# A nanobody on the strands of a Vagococcus RNA-binding protein

The surface this nanobody covers on its target, an RNA-binding protein from Vagococcus, is a patch of strands rich in hydrophobic side chains, bordered by acidic residues and a proline-containing loop.

Target sequence: MAEELLALVLSGQKTGTSSAYQAYEDGDEPLPQVTDLSIILNGQGQPVCLIQTTSVEISPFNQVSEIQAFKEGEGDRTLAYWQTVHQEFWEREFQGSTLTFKPEMLIVYEEFKVIFQ

Starting nanobody: DVQLVESGGGSVQAGGSLRLSCAASGKITSDDLFGWFRQAPGKEREGVAAGVASLGVTYYADSVKGRFTVSLDNAENTVYLQMNSLKPEDTALYYCAAYEVRASGGRLVFRNDYWGQGTQVTVSS

Here is the predicted structure of the unmutated complex.
Amino acid sequence: MAEELLALVLSGQKTGTSSAYQAYEDGDEPLPQVTDLSIILNGQGQPVCLIQTTSVEISPFNQVSEIQAFKEGEGDRTLAYWQTVHQEFWEREFQGSTLTFKPEMLIVYEEFKVIFQ
Amino acid sequence: DVQLVESGGGSVQAGGSLRLSCAASGKITSDDLFGWFRQAPGKEREGVAAGVASLGVTYYADSVKGRFTVSLDNAENTVYLQMNSLKPEDTALYYCAAYEVRASGGRLVFRNDYWGQGTQVTVSS
Repeated sequence: MAEELLALVLSGQKTGTSSAYQAYEDGDEPLPQVTDLSIILNGQGQPVCLIQTTSVEISPFNQVSEIQAFKEGEGDRTLAYWQTVHQEFWEREFQGSTLTFKPEMLIVYEEFKVIFQ
Repeated sequence: DVQLVESGGGSVQAGGSLRLSCAASGKITSDDLFGWFRQAPGKEREGVAAGVASLGVTYYADSVKGRFTVSLDNAENTVYLQMNSLKPEDTALYYCAAYEVRASGGRLVFRNDYWGQGTQVTVSS
């Protein structure tokens, strides 16, 4: 899956990504900020490209738009697909923790552009 | 705080070479990102070259690959940009930049950017 998502980024199909807001509350990681640079690694841990964050929006999972799902570029790029795979992902990630998946949980949505590849 | 000062700009004929230098007053660690950006009149600032020493990586814009080389001299705390085979479209104000590394789960994030004042490069045909 990491290699598939990377290919979507490099092709320009994937220009957005989402994470759970609660993970930032429980960890020491700061929220993403516009202008941040990030190195993207492949499945072998090798640097592949450099991206820059261009937009950050926080909203409930159940208010993610069709446009956001499309920009994340996964599967058929529909909201239904996005909701299914992300709910399954967070349900697995939260197992054994104090966190639970809820449709109203906050999502950190980040848009980006490739600066170097 | 890190202060960056560029030098080495100037005018050169197409096909010529220039070497830009960026002296840093604070430490640019081997984990930080260093790079060069440029802005031509009427255009948006664009990335030219970047690198991270501890990872052994460098990145280049497609328009400069094979002609430009970015490097960091750790001993002198200086970032360089060697520019060969210069073209008129390379004419721009060139900025040195450094970003502090932040660890972030599945990726390395670079934040708290520092910028120089810029050095002009003019390439005549």

Numbering is sequential along each chain, with no antibody scheme applied. The binder's CDR3 loop pairs backbone to backbone with target Leu37 and Ile39, while CDR1 and CDR2 cover nearby hydrophobic residues. All structures and outcomes here are computed predictions, untested by experiment. Each variant is built on the current lead, the best design so far.

## The hydrophobic patch and its border

The first variant changes binder tyrosine 59 to glutamate and valine 109 to isoleucine, and is predicted to bind far less strongly than the starting design. Originally, Tyr59 rests against target Cys49 and Phe116, and Val109 against target Asp36. The variant cannot be placed reliably. A charge on the hydrophobic patch is a plausible cause, though the edits are not separated.

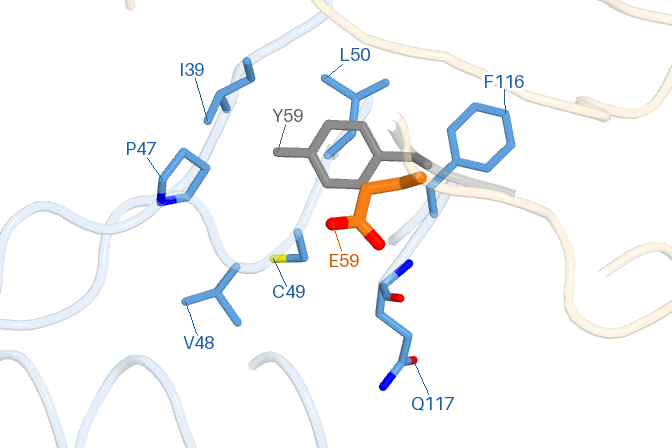
Tyrosine 59 to glutamate, overlaid on the earlier pose, with the old side chain gray, the new one orange and target residues, including Cys49 and Phe116, blue. Each close-up shows one of several predicted models, with close polar atoms joined by dashes; the text goes by what most predictions agree on, which may be fewer bonds.

With binder leucine 33 changed to glutamate and arginine 111 to valine, the predicted hold loosens sharply. Leu33 normally meets target Leu37 and Leu50. Binder Arg111 forms a salt bridge with target Asp36 and hydrogen bonds to target Gln33 and the Leu31 backbone. No dependable pose emerges, but valine cannot supply those polar links, and glutamate probably suits the leucines poorly.

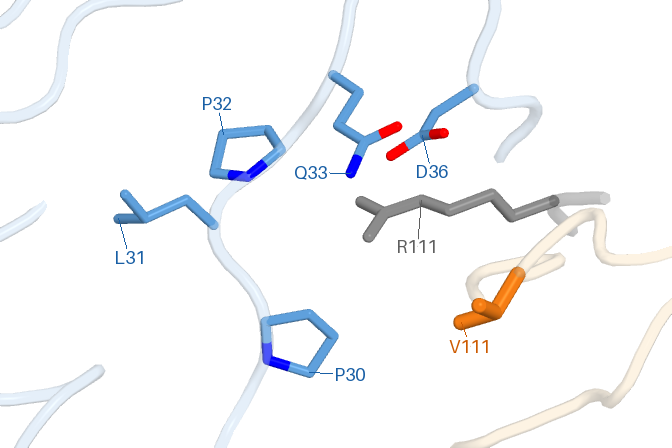
Arginine 111 to valine, beside target Leu31, Gln33 and Asp36.

Next come binder leucine 33 to isoleucine and phenylalanine 110 to leucine, and modelled binding deteriorates greatly. In the current lead both residues touch target Leu37, with Phe110 also covering target Ile39. The variant's placement is uncertain. Since both replacements are hydrophobic, shape or size seems to matter at one position or both.

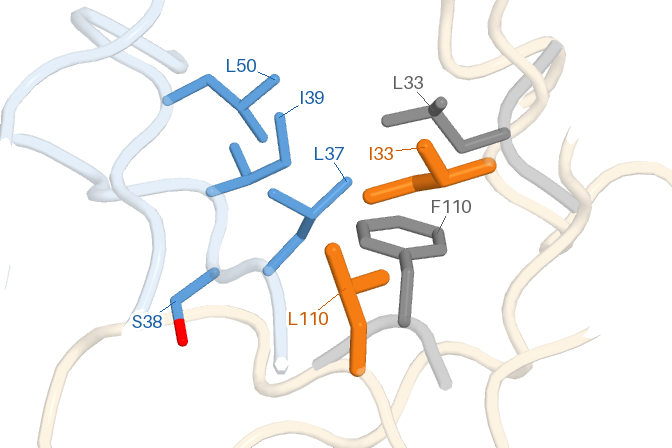
Phenylalanine 110 to leucine and leucine 33 to isoleucine, around target Leu37, Ile39 and Leu50.

## Where CDR3 follows the strand

Change binder leucine 108 to valine and valine 109 to isoleucine, and you get an improvement in predicted binding. The contacts stay the same: position 108 keeps its backbone hydrogen bond with target Ile39, and 109 still leans on target Asp36. Valine's beta branching may favor the extended backbone needed here. This variant becomes the current lead, and its tolerance of Ile109 casts more suspicion on the earlier Glu59.

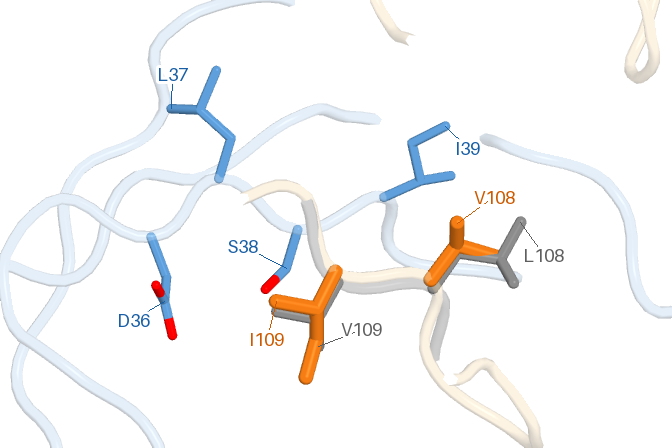
Leucine 108 to valine and valine 109 to isoleucine, along target Asp36 to Ile39.

Were the binder to change arginine 107 to tyrosine and valine 108 to proline, the expected result would be a large loss of binding. Arg107 hydrogen bonds to target Ser38 and forms a salt bridge with target Glu110. The variant has no trustworthy pose. Tyrosine lacks the positive charge, and proline, having no backbone NH, could disrupt the pairing with target Ile39.

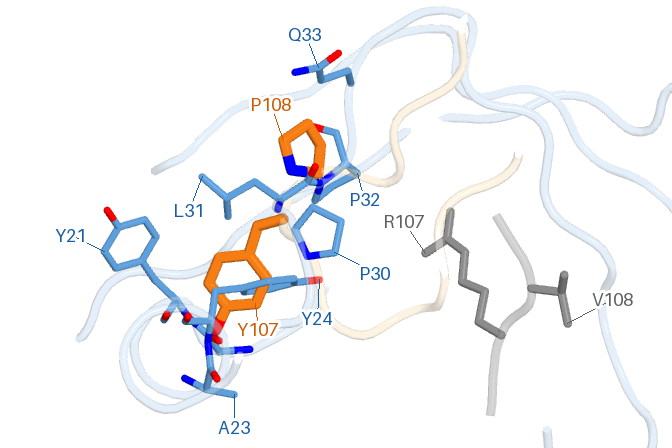
Arginine 107 to tyrosine and valine 108 to proline, overlaid on the earlier pose, with target Tyr21, Tyr24 and Pro30.

The variant taking binder arginine 107 to glutamine and isoleucine 109 to lysine is predicted to bind less strongly than the current lead. Gln107 only grazes target Ser38, and the bridge to target Glu110 disappears. Lys109 leaves target Asp36 to meet Ser38 and bridge to Glu29, which also gains a hydrogen bond from binder Ser104. These additions apparently fail to repay the losses.

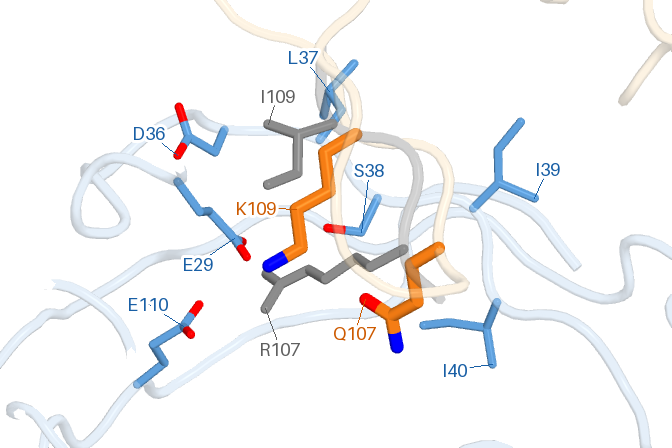
Arginine 107 to glutamine and isoleucine 109 to lysine, among target Glu29, Asp36, Ser38 and Glu110.

## Across the binding loops

Once binder aspartate 32 goes to tyrosine and threonine 58 to isoleucine, the modelled hold loosens. Neither position keeps a consistent contact with the target before or after, so the contacts do not explain the decline.

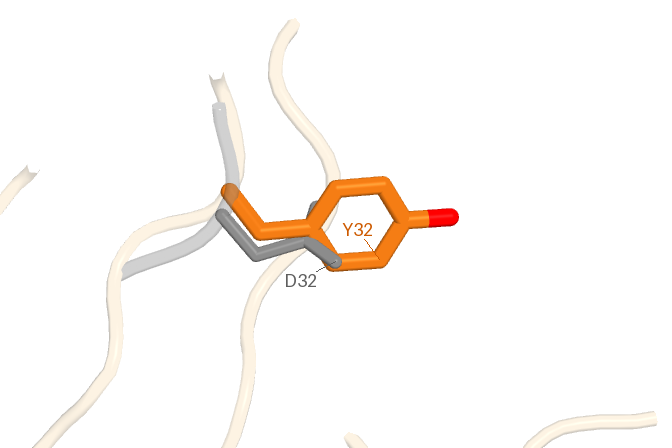
Aspartate 32 to tyrosine, with no target residue near enough to draw.

For binder tyrosine 59 to isoleucine with arginine 107 to tyrosine, computed binding deteriorates. Ile59 still reaches target Cys49 and Phe116 and adds Pro47, while Tyr107 trades its predecessor's polar links for contact with target Ile40. The nanobody shifts, making some new contacts but lifting its Leu33 off target Leu37 and Leu50. The rearranged packing seems a poor substitute.

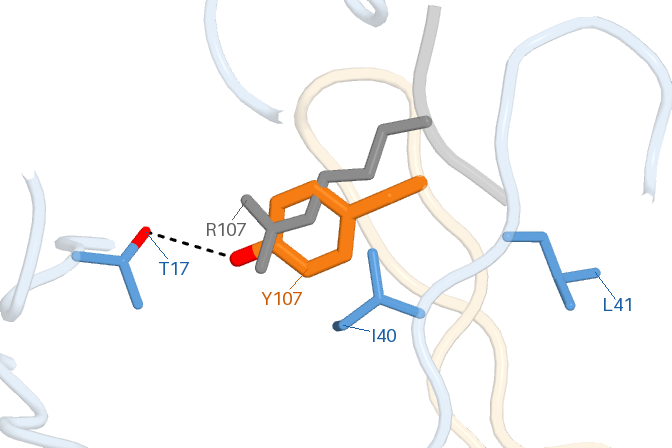
Arginine 107 to tyrosine near target Thr17, Ile40 and Leu41, with the old binder overlaid on the new pose.

Switch binder tyrosine 99 to histidine and arginine 107 to serine, and predicted binding declines steeply. Tyr99 ordinarily lies against target Leu37; the variant's contacts cannot be assigned reliably. Histidine offers less hydrophobic surface and serine cannot form a salt bridge with target Glu110, so either could contribute.

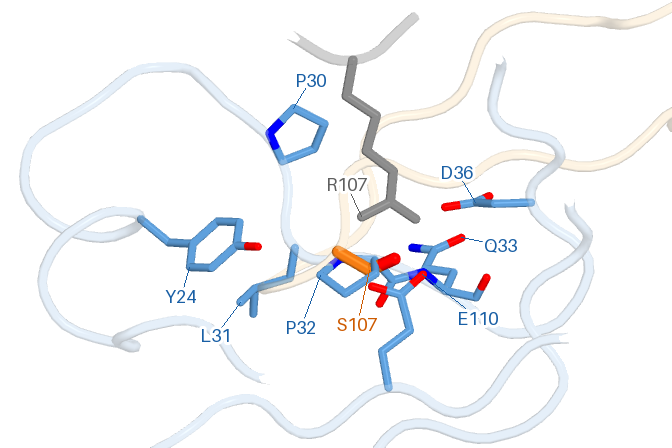
Arginine 107 to serine, overlaid on the earlier pose, with target Tyr24, Asp36 and Glu110.

Changing binder glycine 106 to alanine and phenylalanine 110 to lysine would bring a large predicted loss of binding. Gly106 only brushes target Leu41, whereas Phe110 covers target Leu37 and Ile39. No convincing pose results. Putting a charge on that greasy surface is the likelier problem, although alanine may also restrict the loop.

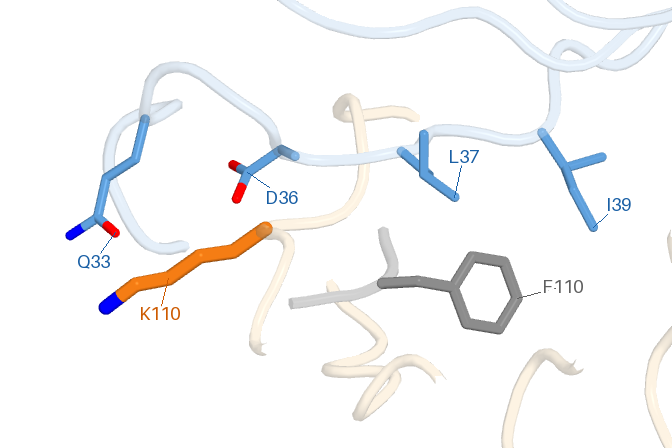
Phenylalanine 110 to lysine, overlaid on the earlier pose, near target Asp36, Leu37 and Ile39.

With binder valine 57 changed to tyrosine and arginine 107 to asparagine, the variant is expected to bind far less strongly than the current lead. Val57 sits against target Pro47, where a large ring might not fit, and neutral asparagine cannot replace the bridge to target Glu110. The variant's pose is too uncertain to confirm either idea.

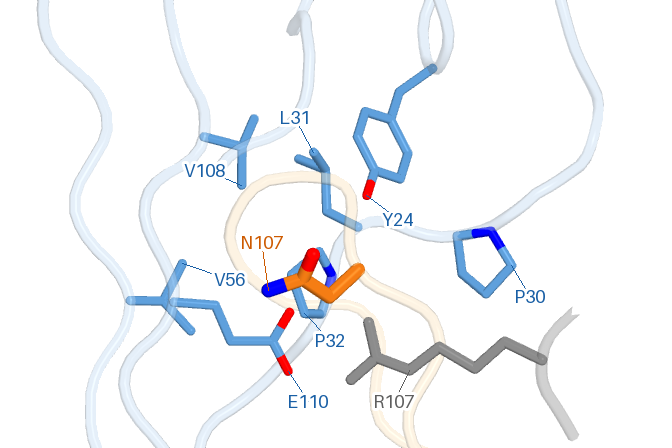
Arginine 107 to asparagine, overlaid on the earlier pose, with target Tyr24, Pro32 and Glu110.

## The strand's end and the neighboring patch

When binder alanine 103 goes to arginine and glycine 106 to asparagine, the predicted hold tightens. Ala103 skims target Pro30, while Arg103 makes no lasting contact in this variant. Asn106 turns a faint touch on target Leu41 into a backbone-to-backbone hydrogen bond. Longer strand pairing may explain the gain, though neither edit is tested alone. Both join the current lead.

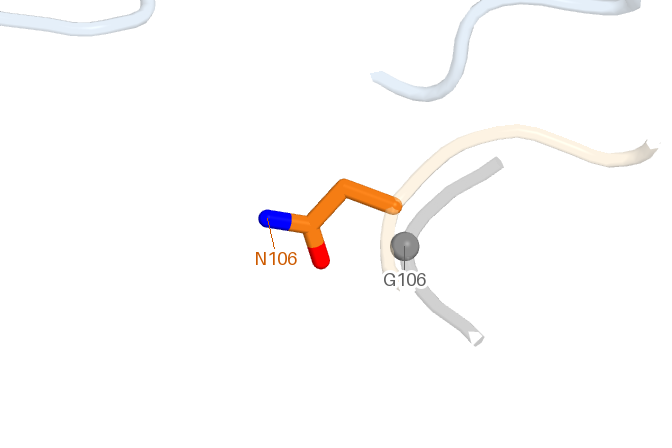
Glycine 106 to asparagine, with no target residue close enough to be drawn.

With binder leucine 33 to valine and valine 57 to isoleucine, modelled binding deteriorates severely. Ile57 keeps target Pro47 and adds Ile39, but the shorter Val33 loses target Leu37 and Leu50, and binder Ala50 leaves target Phe116. Although binder Phe110 now reaches Leu50, the result suggests that leucine's reach at 33 is hard to replace.

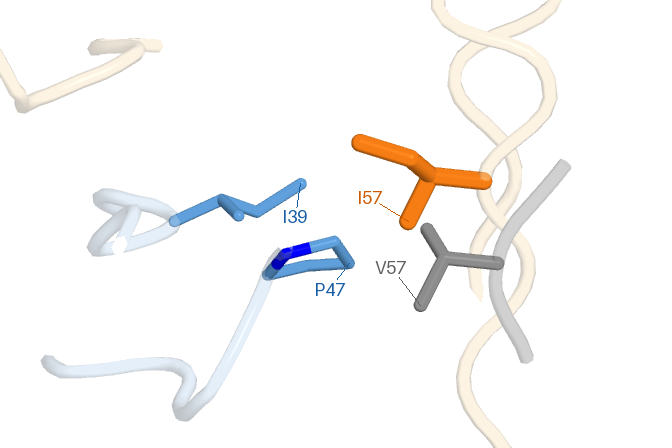
Valine 57 to isoleucine, beside target Ile39 and Pro47.

## The base and flank of CDR3

Take binder tyrosine 99 to serine and arginine 107 to leucine, and you get a large decline in predicted binding. In the current lead, Tyr99 covers target Leu37, while Arg107 touches target Ser38 and Ile40 and bridges to Glu110. The variant finds no reliable placement. Serine is probably too small for the first job, and leucine lacks the polar tip for the second.

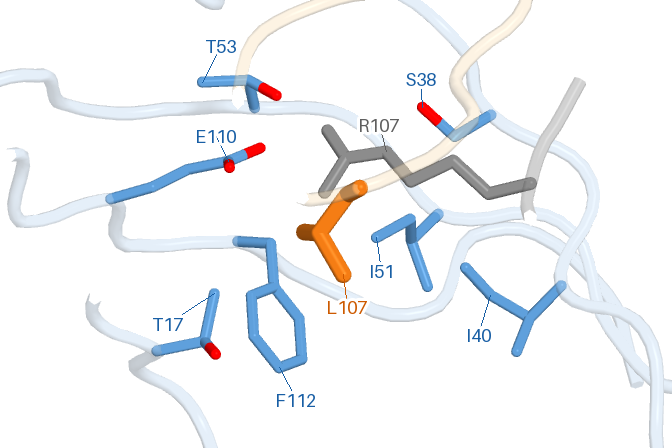
Arginine 107 to leucine, overlaid on the earlier pose, among target Ser38, Ile40, Thr53 and Glu110.

Were the binder to change arginine 102 to phenylalanine and aspartate 113 to glycine, the result would be an improvement in predicted binding. Arg102 hardly meets target Pro30, but Phe102 settles against it, as aromatic rings often do with proline. Position 113 has no persistent contact either way. Binder Leu55 and Tyr59 gain contacts with target Ile39 and Gln117 respectively, and binder Arg107 hydrogen bonds to target Thr53. The ring may help, as may glycine's flexibility. Both edits are carried forward.

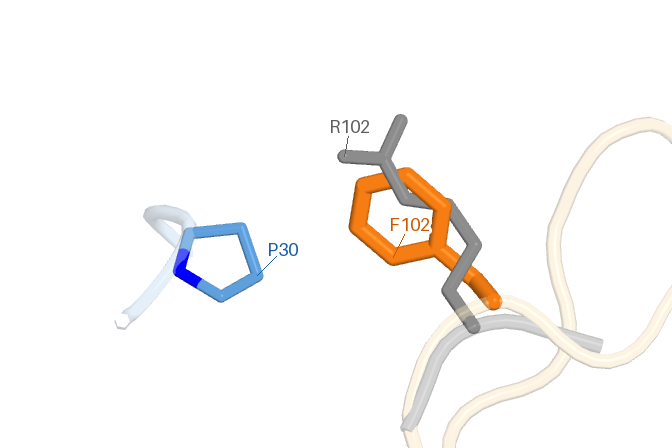
Arginine 102 to phenylalanine, beside target Pro30.

The variant changing binder tyrosine 99 to methionine and valine 101 to serine is predicted to bind less strongly than the current lead. Met99 still meets target Leu37, and position 101 has no regular contact before or after. Binder Ser104 gains a hydrogen bond to target Glu29, but binder Leu33 loses both target leucines and Arg107 its bond to target Thr53. The original residues may help position their neighbors.

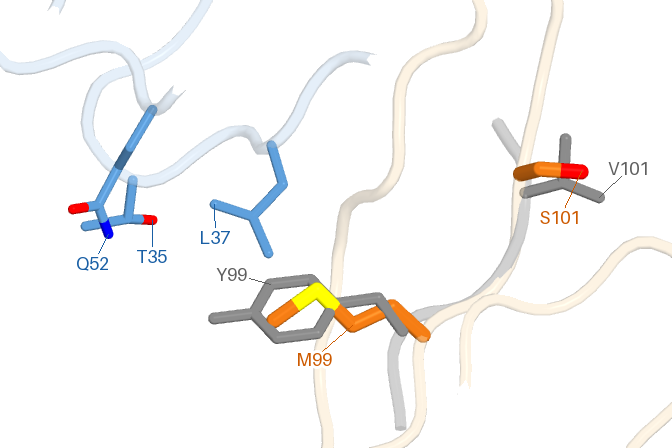
Tyrosine 99 to methionine and valine 101 to serine, with target Thr35, Leu37 and Gln52.

## The whole interface

The best design carries Phe102, Arg103, Asn106, Val108, Ile109 and Gly113, and is predicted to bind far better than the start. In its confidently modelled interface, binder Arg103 also touches target Pro30 and hydrogen bonds to the backbone of target Asp28.

Final sequence: DVQLVESGGGSVQAGGSLRLSCAASGKITSDDLFGWFRQAPGKEREGVAAGVASLGVTYYADSVKGRFTVSLDNAENTVYLQMNSLKPEDTALYYCAAYEVFRSGNRVIFRNGYWGQGTQVTVSS

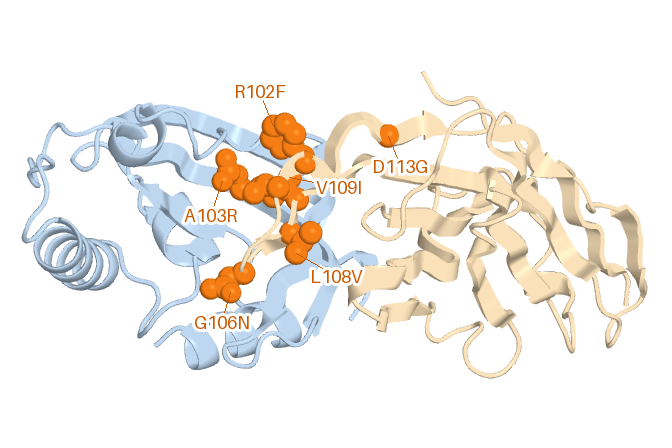
The final complex, with the target pale blue, the binder pale orange and side chains that differ from the start as orange spheres.

The predictions favor an extended CDR3 whose backbone at 106, 108 and 110 pairs with target Leu41, Ile39 and Leu37, with asparagine at 106 and beta-branched residues at 108 and 109. They favor closely fitted hydrophobic side chains: binder Leu33, Tyr99 and Phe110 around target Leu37, binder Tyr59 on target Cys49 and Phe116, and a ring at binder 102 against target Pro30. Binder Arg107 and Arg111 supply the positive charges that match target Glu110 and Asp36.

Because the edits come in pairs, each single-residue lesson is an inference. With that caution, the predictions argue against charges on the hydrophobic patch, proline in the paired strand, reshaping binder Leu33 or Tyr99, and giving up the arginine at binder 107.